# Minibinder mutations against Streptomyces TrkA

The target is the potassium transporter TrkA from Streptomyces, possibly a single domain of it.

Target sequence: MTTREHRCVSVVAQRDGSRTITAYRQDDPDAAEMSVHLTAGESQALVDALMPAHHSPSLLSANDLGLVAERIELAATARWNGRLLGDTQMRTRTGASIVAVMRRAEAIPSPTPDFRLAGGDILIVIGTREGVEAAAAILGQE

Starting binder: SNSEAEWEAFKQSKAYKEAVEAQEKEVEELKKKYAGDPEKVRRLNGYMIALEALETEEEFKRFLKAMDKVFKELQ

Predicted complex (target, then binder):
């Protein structure tokens, strides 16, 4: 790829999932100015840093709708363990919505306020970045 | 980790892309049917956005199966 400032950058993937990022000299696109080797995990961290909504691209993304989606695991020690979803008052307190719960590899879409939360649940939460951050704080209370 | 690489590779697969496109088509059809119900439209959009929070092929398959049941009930 070529940047707006006329610099060539390449990314080469290896079979083990690692990546090599090379920036080339502005006056010589065949001459590397720097190269960085990243593990698969480091590559994901770089993607997250470059794209603040660090979700993978999709046909319909949170950024297209002005929303973010986060997964929030309910710890076994969380105060909400054994409580109803409605007890959190999530939408009222944060503006965020719990759109699904992943429990023991099952997906429970649109849980009602009467849905009983359990430690180990993974809640899929959607809202503004601020709303989702507030939701994570509430759900992480012990 | 290997799970993260496996999930990223799966998201580049034809199977993933076709499944997401099929879900998007179903959601858009249902959004037209329920255009007068803002909460149902919000939920339908939420199901598509929720795909972005999944982290394994197993979670994706489970979520799609649950979505098939929801879509059939709404038709």
């Amino acid at each position: 790829m070529t940047t707006r400032e006329h610099r060539c950058v390449s990314v080469v993937a290896q079979r083990d999932g690692s990546r090599t990022i090379t920036a080339y000299r502005q006056d010589d696109p065949d001459a590397a100015e720097m190269s960085v080797h990243l593990t698969a995990g480091e590559s994901q961290a770089l993607v997250d840093a470059l794209m603040p909504a660090h979700h993978s691209p999709s046909l319909l993304s949170a950024n297209d709708l002005g929303l973010v989606a986060e997964r929030i695991e309910l710890a076994a020690t969380a105060r909400w363990n054994g409580r109803l979803l409605g007890d959190t008052q999530m939408r009222t307190r944060t503006g965020a919505s719990i759109v699904a719960v992943m429990r023991r590899a099952e997906a429970i879409p649109s849980p009602t306020p009467d849905f009983r939360l359990a430690g180990g649940d993974i809640l899929i939460v959607i809202g503004t970045r601020e709303g989702v951050e507030a939701a994570a704080a509430i759900l992480g209370q012990e | 980790s290997n799970s993260e690489a496996e999930w990223e590779a799966f998201k580049q697969s034809k199977a993933y892309k076709e499944a997401v496109e099929a879900q998007e088509k179903e959601v858009e059809e249902l959004k037209k049917k329920y255009a007068g119900d803002p909460e149902k439209v919000r939920r339908l959009n939420g199901y598509m956005i929720a795909l972005e929070a999944l982290e394994t092929e197993e979670e994706f398959k489970r979520f799609l199966k649950a979505m098939d049941k929801v879509f059939k009930e709404l038709q």

None of these binders has been made or assayed, so all structures and effects on binding are predictions.

## The periphery of the interface

K11I is computed to be neutral relative to the starting design, which remains the parent. Lys11, in the binder's first helix, has no lasting contact with the target, and isoleucine only grazes target His54, probably burying too little surface to matter.

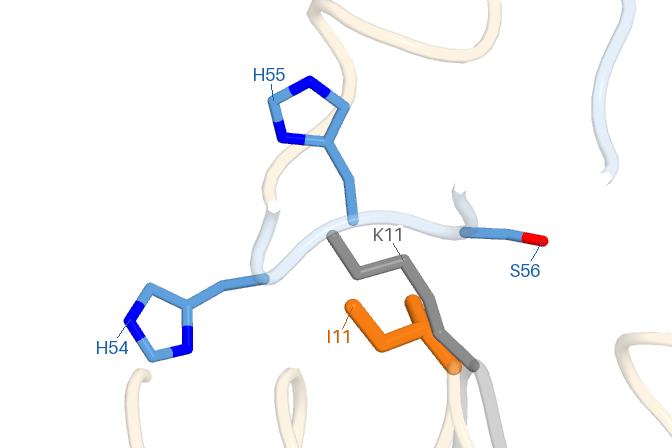
K11I near target His54, His55 and Ser56, with the old side chain in gray, the new one in orange and target residues in blue. Each close-up shows one of several predicted models, with close polar atoms joined by dashes; the text follows the consensus of the predictions, so the two can differ.

E39K also makes no appreciable difference to the prediction and is not kept. Glu39, in binder helix 3, forms a salt bridge with target Arg91, whereas lysine finds no steady partner. Since reversing the charge costs so little, this ion pair seems dispensable.

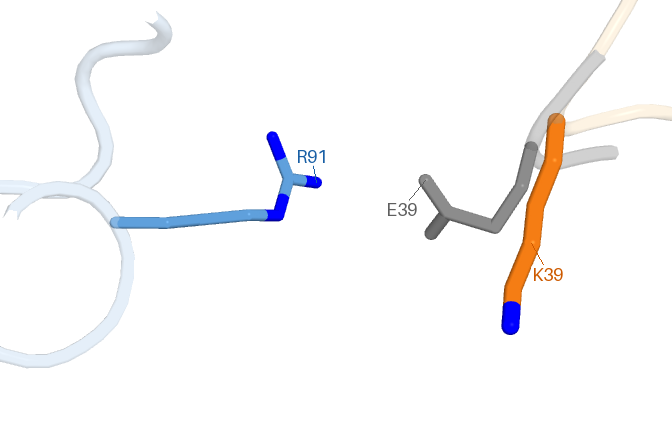
E39K beside target Arg91.

For V70I, the computed effect is again neutral, and valine stays. Both side chains lie against target Pro109 from binder helix 4, so the extra carbon appears to add little to an existing hydrophobic contact.

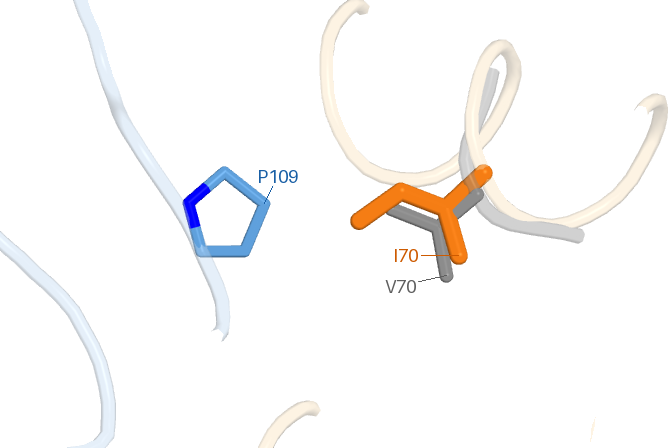
V70I beside target Pro109.

## The face of the target's sheet

G46E is computed to be strongly favorable and becomes the parent. Gly46, in binder helix 3, only brushes target Val99 and Ile126. Glutamate rests against both and hydrogen-bonds to target Ser97. Binder Tyr47 also gains contact with target Val99, and binder Ala53 with target Glu70, while binder Glu52 leaves target Ser61.

The likely explanation is that glutamate fills a gap, covering nonpolar surface with its methylenes while its carboxylate reaches a hydroxyl. Replacing glycine may also steady the helix.

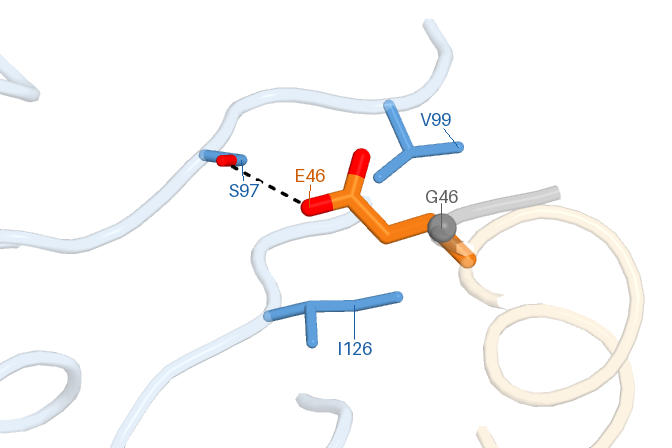
G46E with target Ser97, Val99 and Ile126.

At the next position, Y47K is computed to be unfavorable and is dropped. The parent's tyrosine covers target Val99 and hydrogen-bonds to target Ser110. Lysine does neither, lying instead along target Pro109 and Ser110 as the binder shifts. Binder Arg43 and Glu46 find new hydrogen bonds around Ser110, but binder Arg42 and Glu46 lose theirs to target Ser97, and Glu46 leaves target Ile126. Tyrosine may therefore help hold helix 3 in place.

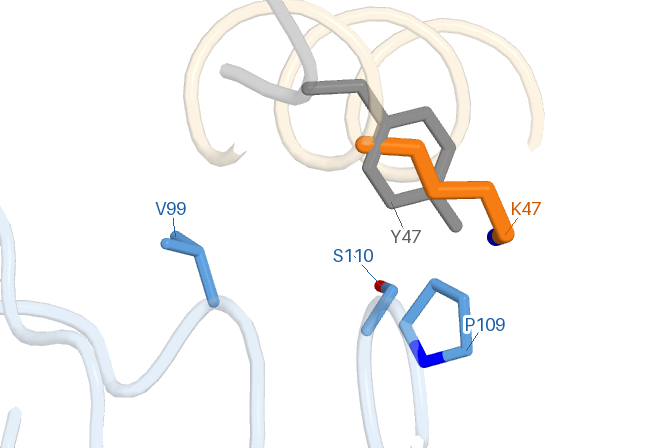
Y47K with target Val99, Pro109 and Ser110.

The F63M mutant is computed to be unfavorable too, so phenylalanine stays. From binder helix 4, Phe63 sits against target Ala100, while methionine contacts target Ala107 instead. Some contacts appear elsewhere, but the hydrogen bonds to target Ser97 are again lost, along with binder Glu46's contact with target Ile126. A rigid ring plausibly seats the binder better than a flexible chain does.

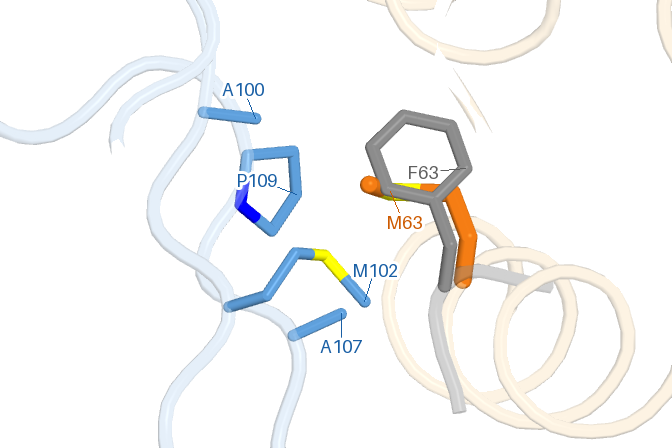
F63M with target Ala100, Met102, Ala107 and Pro109.

One turn along helix 4, M67L is computed to be favorable and joins G46E in the parent. Met67 has no steady target contact, and leucine only just reaches target Pro109. The other changes are indirect: binder Phe63 gains contact with target Ala107, and binder Ala53 exchanges its contact with target Glu70 for a backbone hydrogen bond to target Arg71. Leucine may settle the binder's helices against each other, enough to outweigh the closer approach of binder Arg43 to the like-charged target Arg91.

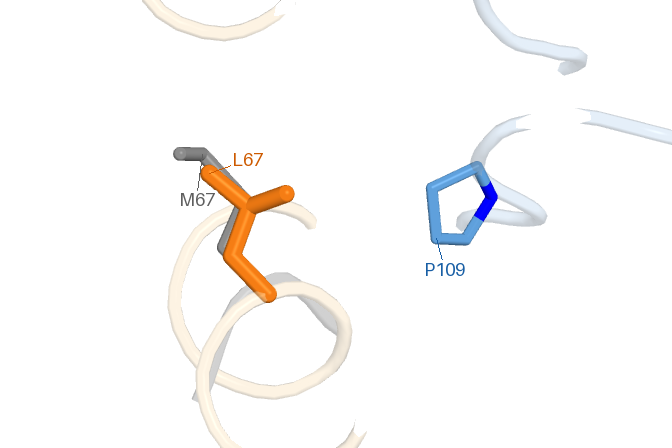
M67L near target Pro109.

## The binder's body and the target's Ser110 loop

Y16D is computed to be strongly unfavorable and is discarded. Neither tyrosine nor aspartate at this helix 2 position holds a contact with the target, so direct interactions do not explain the result. Trading a large ring for a short, charged group may disturb the binder's own fold. That would fit the distant changes, in which binder Glu46 loses its bond to target Ser97 and binder Tyr47 leaves target Val99.

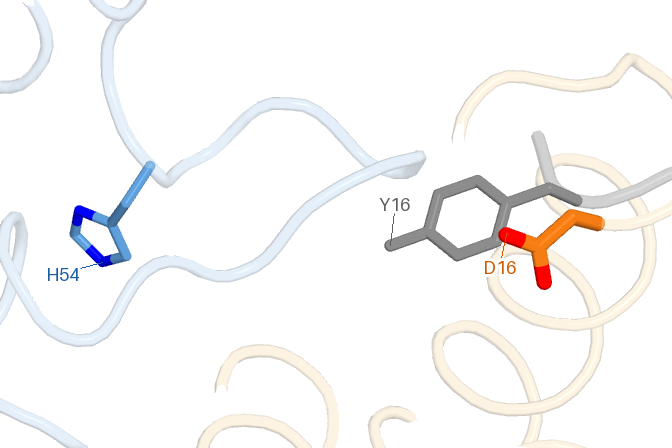
Y16D with target His54.

The Y47I mutation is computed to be unfavorable, leaving the parent unchanged. Tyrosine here spans target Val99, Pro109 and Ser110, whereas isoleucine touches only Ser110 and cannot hydrogen-bond through its side chain. Binder Glu24 and Ala53 also lose contact with target Leu59 and Ala69, respectively. Hydrophobicity alone seems no substitute for tyrosine's reach and hydroxyl.

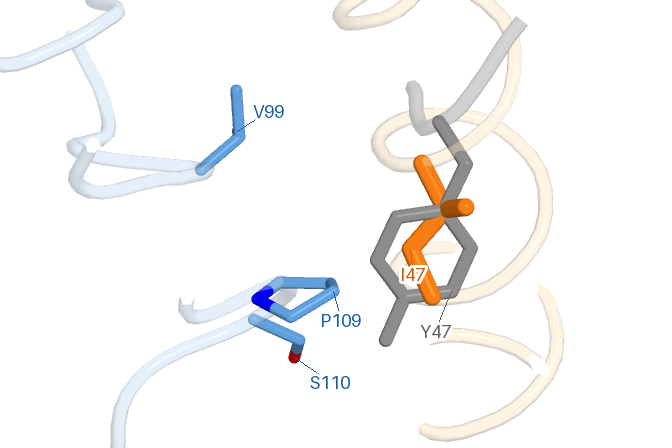
Y47I with target Val99, Pro109 and Ser110.

With R43M, the prediction is essentially unchanged, and arginine is retained. Arg43, in binder helix 3, hydrogen-bonds to target Ser110 but sits near the positive charge of target Arg91. Methionine removes both the bond and the repulsion and only skims Ser110. The two effects may cancel, or both may be small.

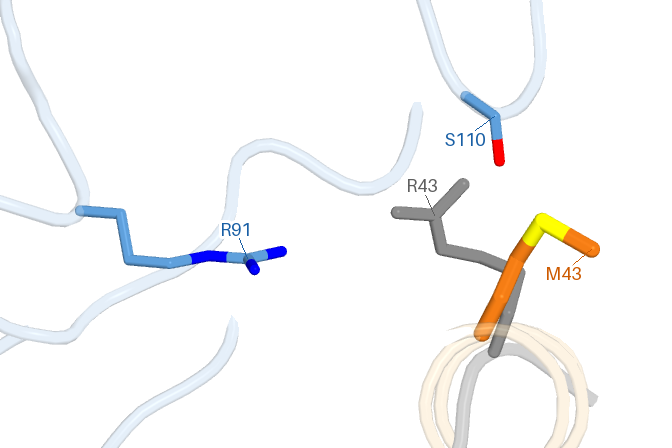
R43M with target Arg91 and Ser110.

## Around the target's Ala105 and Ala107

R62A is computed to be favorable and is carried forward with G46E and M67L. Arg62, in binder helix 4, leans on target Ala105, whereas alanine meets target Glu106. Binder Glu58 takes over the Ala105 contact, and binder Glu28 reaches target Ser58. Arginine makes no salt bridge here, so a small residue that suits a helix may simply let the surfaces fit more closely.

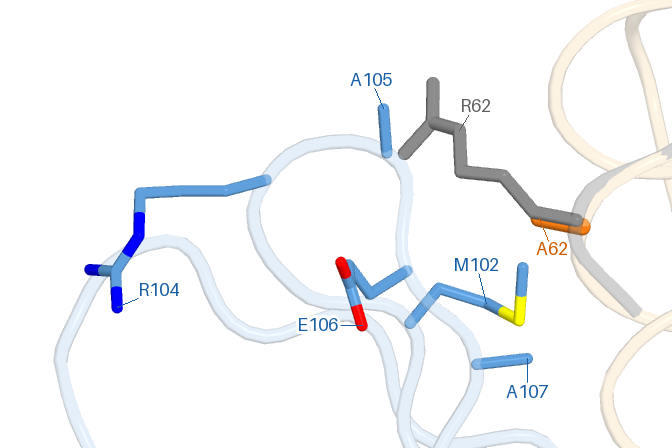
R62A with target Met102, Arg104, Ala105, Glu106 and Ala107.

A turn further on, A66D is computed to be strongly unfavorable and is not adopted. Binder Ala66 nestles against target Ala107 and Pro109, but aspartate keeps no steady contact. Binder Glu24 and Glu28 leave target Leu59 and Ser58, and binder Glu46 leaves target Ile126. New polar contacts from binder Glu39 and Arg43 do not compensate. Burying a carboxylate against this nonpolar patch is probably costly enough to displace the binder.

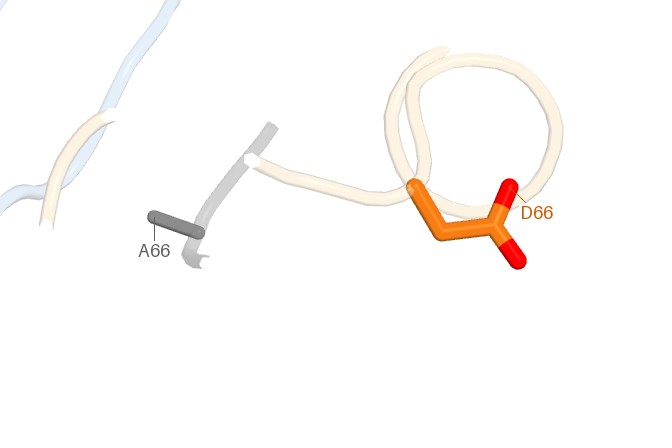
A66D, with the old binder overlaid on the new pose and no target residue close enough to draw.

## The target's Ser58 loop and the center of the sheet

The computed effect of E24R is neutral, and glutamate stays. In binder helix 2, Glu24 lies against target Leu59. Arginine moves to target Ser58, which binder Glu28 no longer touches. Neither residue at position 24 forms an ion pair with the target, which may explain the indifference to charge.

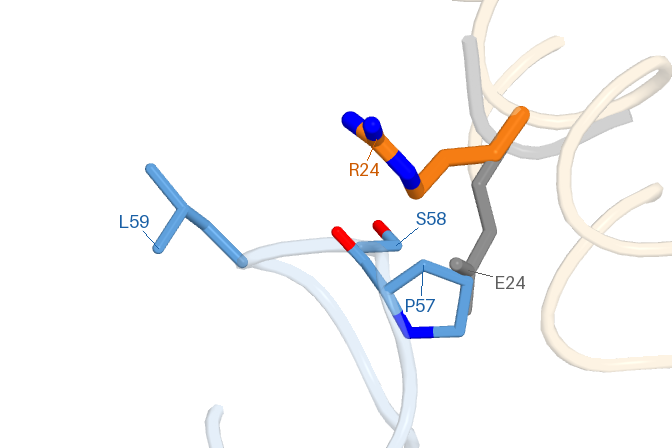
E24R with target Pro57, Ser58 and Leu59.

Y47W is computed to be unfavorable and is set aside. Tryptophan touches target Pro109 and Ser110 but gives up tyrosine's contact with target Val99 and its hydrogen bond to Ser110. Binder Glu46 also loses its bond to target Ser97. Lysine, isoleucine and tryptophan all forfeit the same tyrosine interactions, suggesting that the site needs this particular ring shape and hydroxyl.

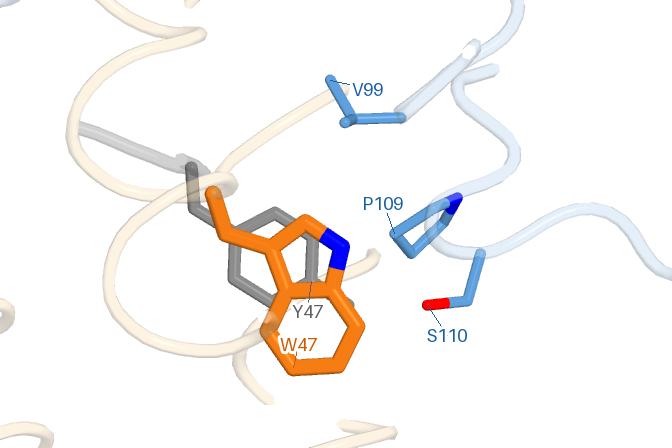
Y47W with target Val99, Pro109 and Ser110.

For A50N the outcome is computed to be strongly unfavorable, and alanine is kept. Ala50, in binder helix 3, lightly touches target Ala69, Val99, Ile124 and Ile126. The mutant cannot be placed reliably on the target, so its contacts are unknown. A larger, polar amide presumably fits poorly in these nonpolar surroundings.

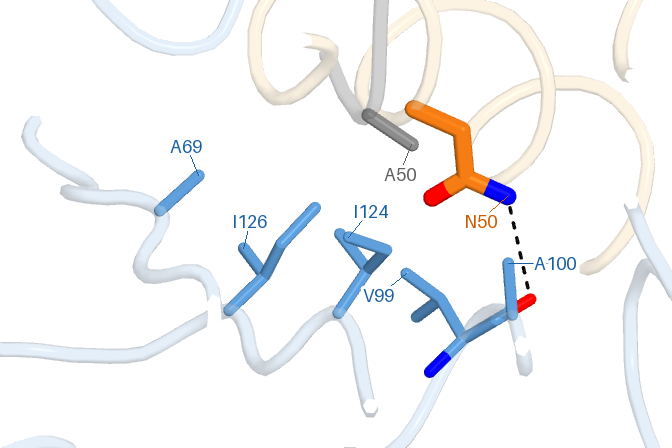
A50N with target Ala69, Val99, Ala100, Ile124 and Ile126.

N45Q leaves the prediction about where it was and is not retained. Asn45, also in binder helix 3, makes glancing contact with target Leu60 and Leu65, and glutamine holds no steady contact. Those light touches appear to contribute little.

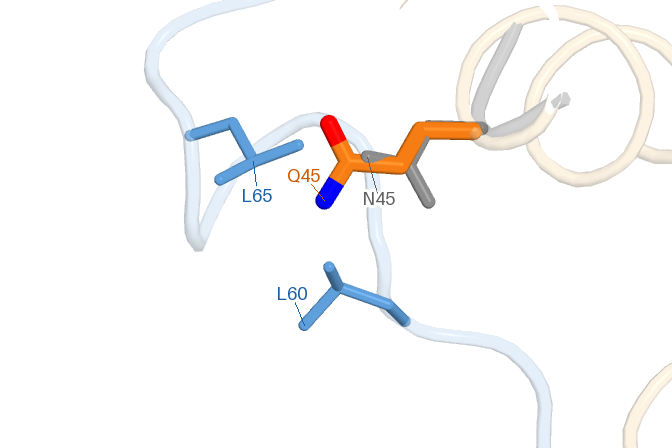
N45Q near target Leu60 and Leu65.

## The target's Arg71 and the surrounding rim

The E59W mutant is computed to be unfavorable, so the parent stands. Glu59, in binder helix 4, forms a salt bridge with target Arg71 and rests on target Met102. Tryptophan contacts both and adds target Ile122, but cannot form the salt bridge. Target Ile124 also trades binder Ala53 for binder Leu54, and binder Glu58 leaves target Ala105. The added nonpolar contact apparently fails to repay the lost ion pair and the rearrangement.

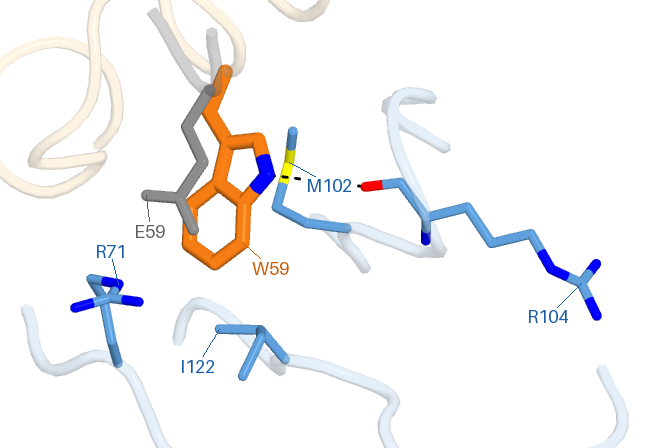
E59W with target Arg71, Met102, Arg104 and Ile122.

E28W is computed to be neutral and is not taken up. Glu28, in binder helix 2, touches target Ser58, while tryptophan meets the target's Ala53. Binder Lys31 gains a salt bridge with target Asp48, and binder Glu24 loses target Leu59. This edge seems to accept different contacts with little preference.

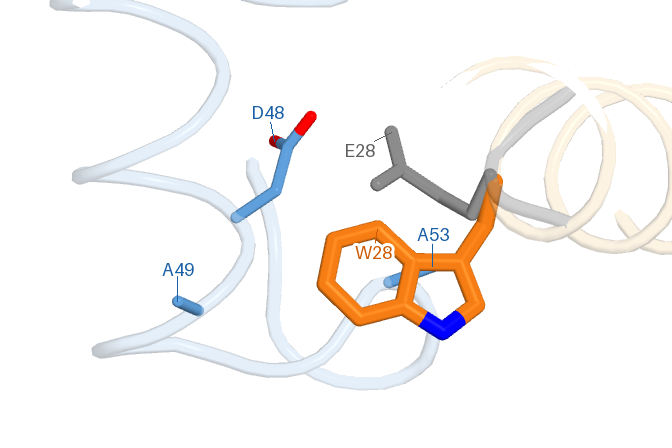
E28W with target Asp48, Ala49 and Ala53, the old binder overlaid on the new pose.

E58Q has no notable computed effect, and glutamate remains. Both side chains rest against target Ala105 from binder helix 4, so this contact probably does not depend on charge.

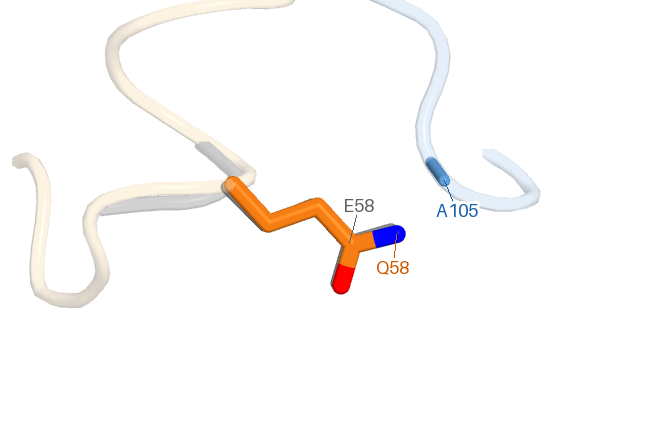
E58Q beside target Ala105.

## What the predictions favor

The best design is G46E+R62A+M67L, which is computed to be strongly favorable relative to the start and has a confidently predicted interface.

Final binder: SNSEAEWEAFKQSKAYKEAVEAQEKEVEELKKKYAGDPEKVRRLNEYMIALEALETEEEFKAFLKALDKVFKELQ

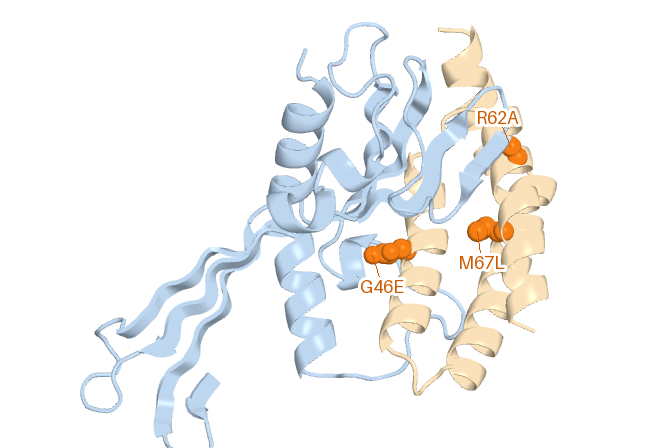
The final complex, with the target in pale blue, the binder in pale orange and side chains that differ from the start as orange spheres.

The predictions favor a binder whose helices 3 and 4 fit closely over the target's largely nonpolar sheet, with polar groups meeting specific partners. In helix 3, glutamate at 46 gives the largest gain, covering target Val99 and Ile126 while bonding to Ser97. Tyrosine at 47, bridging target Val99, Pro109 and Ser110, outperforms every replacement tried. Binder Ile49 and Ala53 also line the interface but were never varied.

In helix 4, the preferred residues are glutamate at 59 to pair with target Arg71, phenylalanine at 63 against target Ala100 and Ala107, alanine at 62, and leucine at 67, probably for support. Binder positions 50 and 66 face nonpolar patches and appear to need small, nonpolar side chains.

The changes to avoid are polar or charged groups at 50 and 66, exchanging the Glu59 salt bridge for bulk, and putting aspartate in place of binder Tyr16, which matters despite having no steady target contact. Binder positions 11, 24, 28, 39, 43, 45, 58 and 70 each tolerate the substitution tried, with no predicted gain in binding.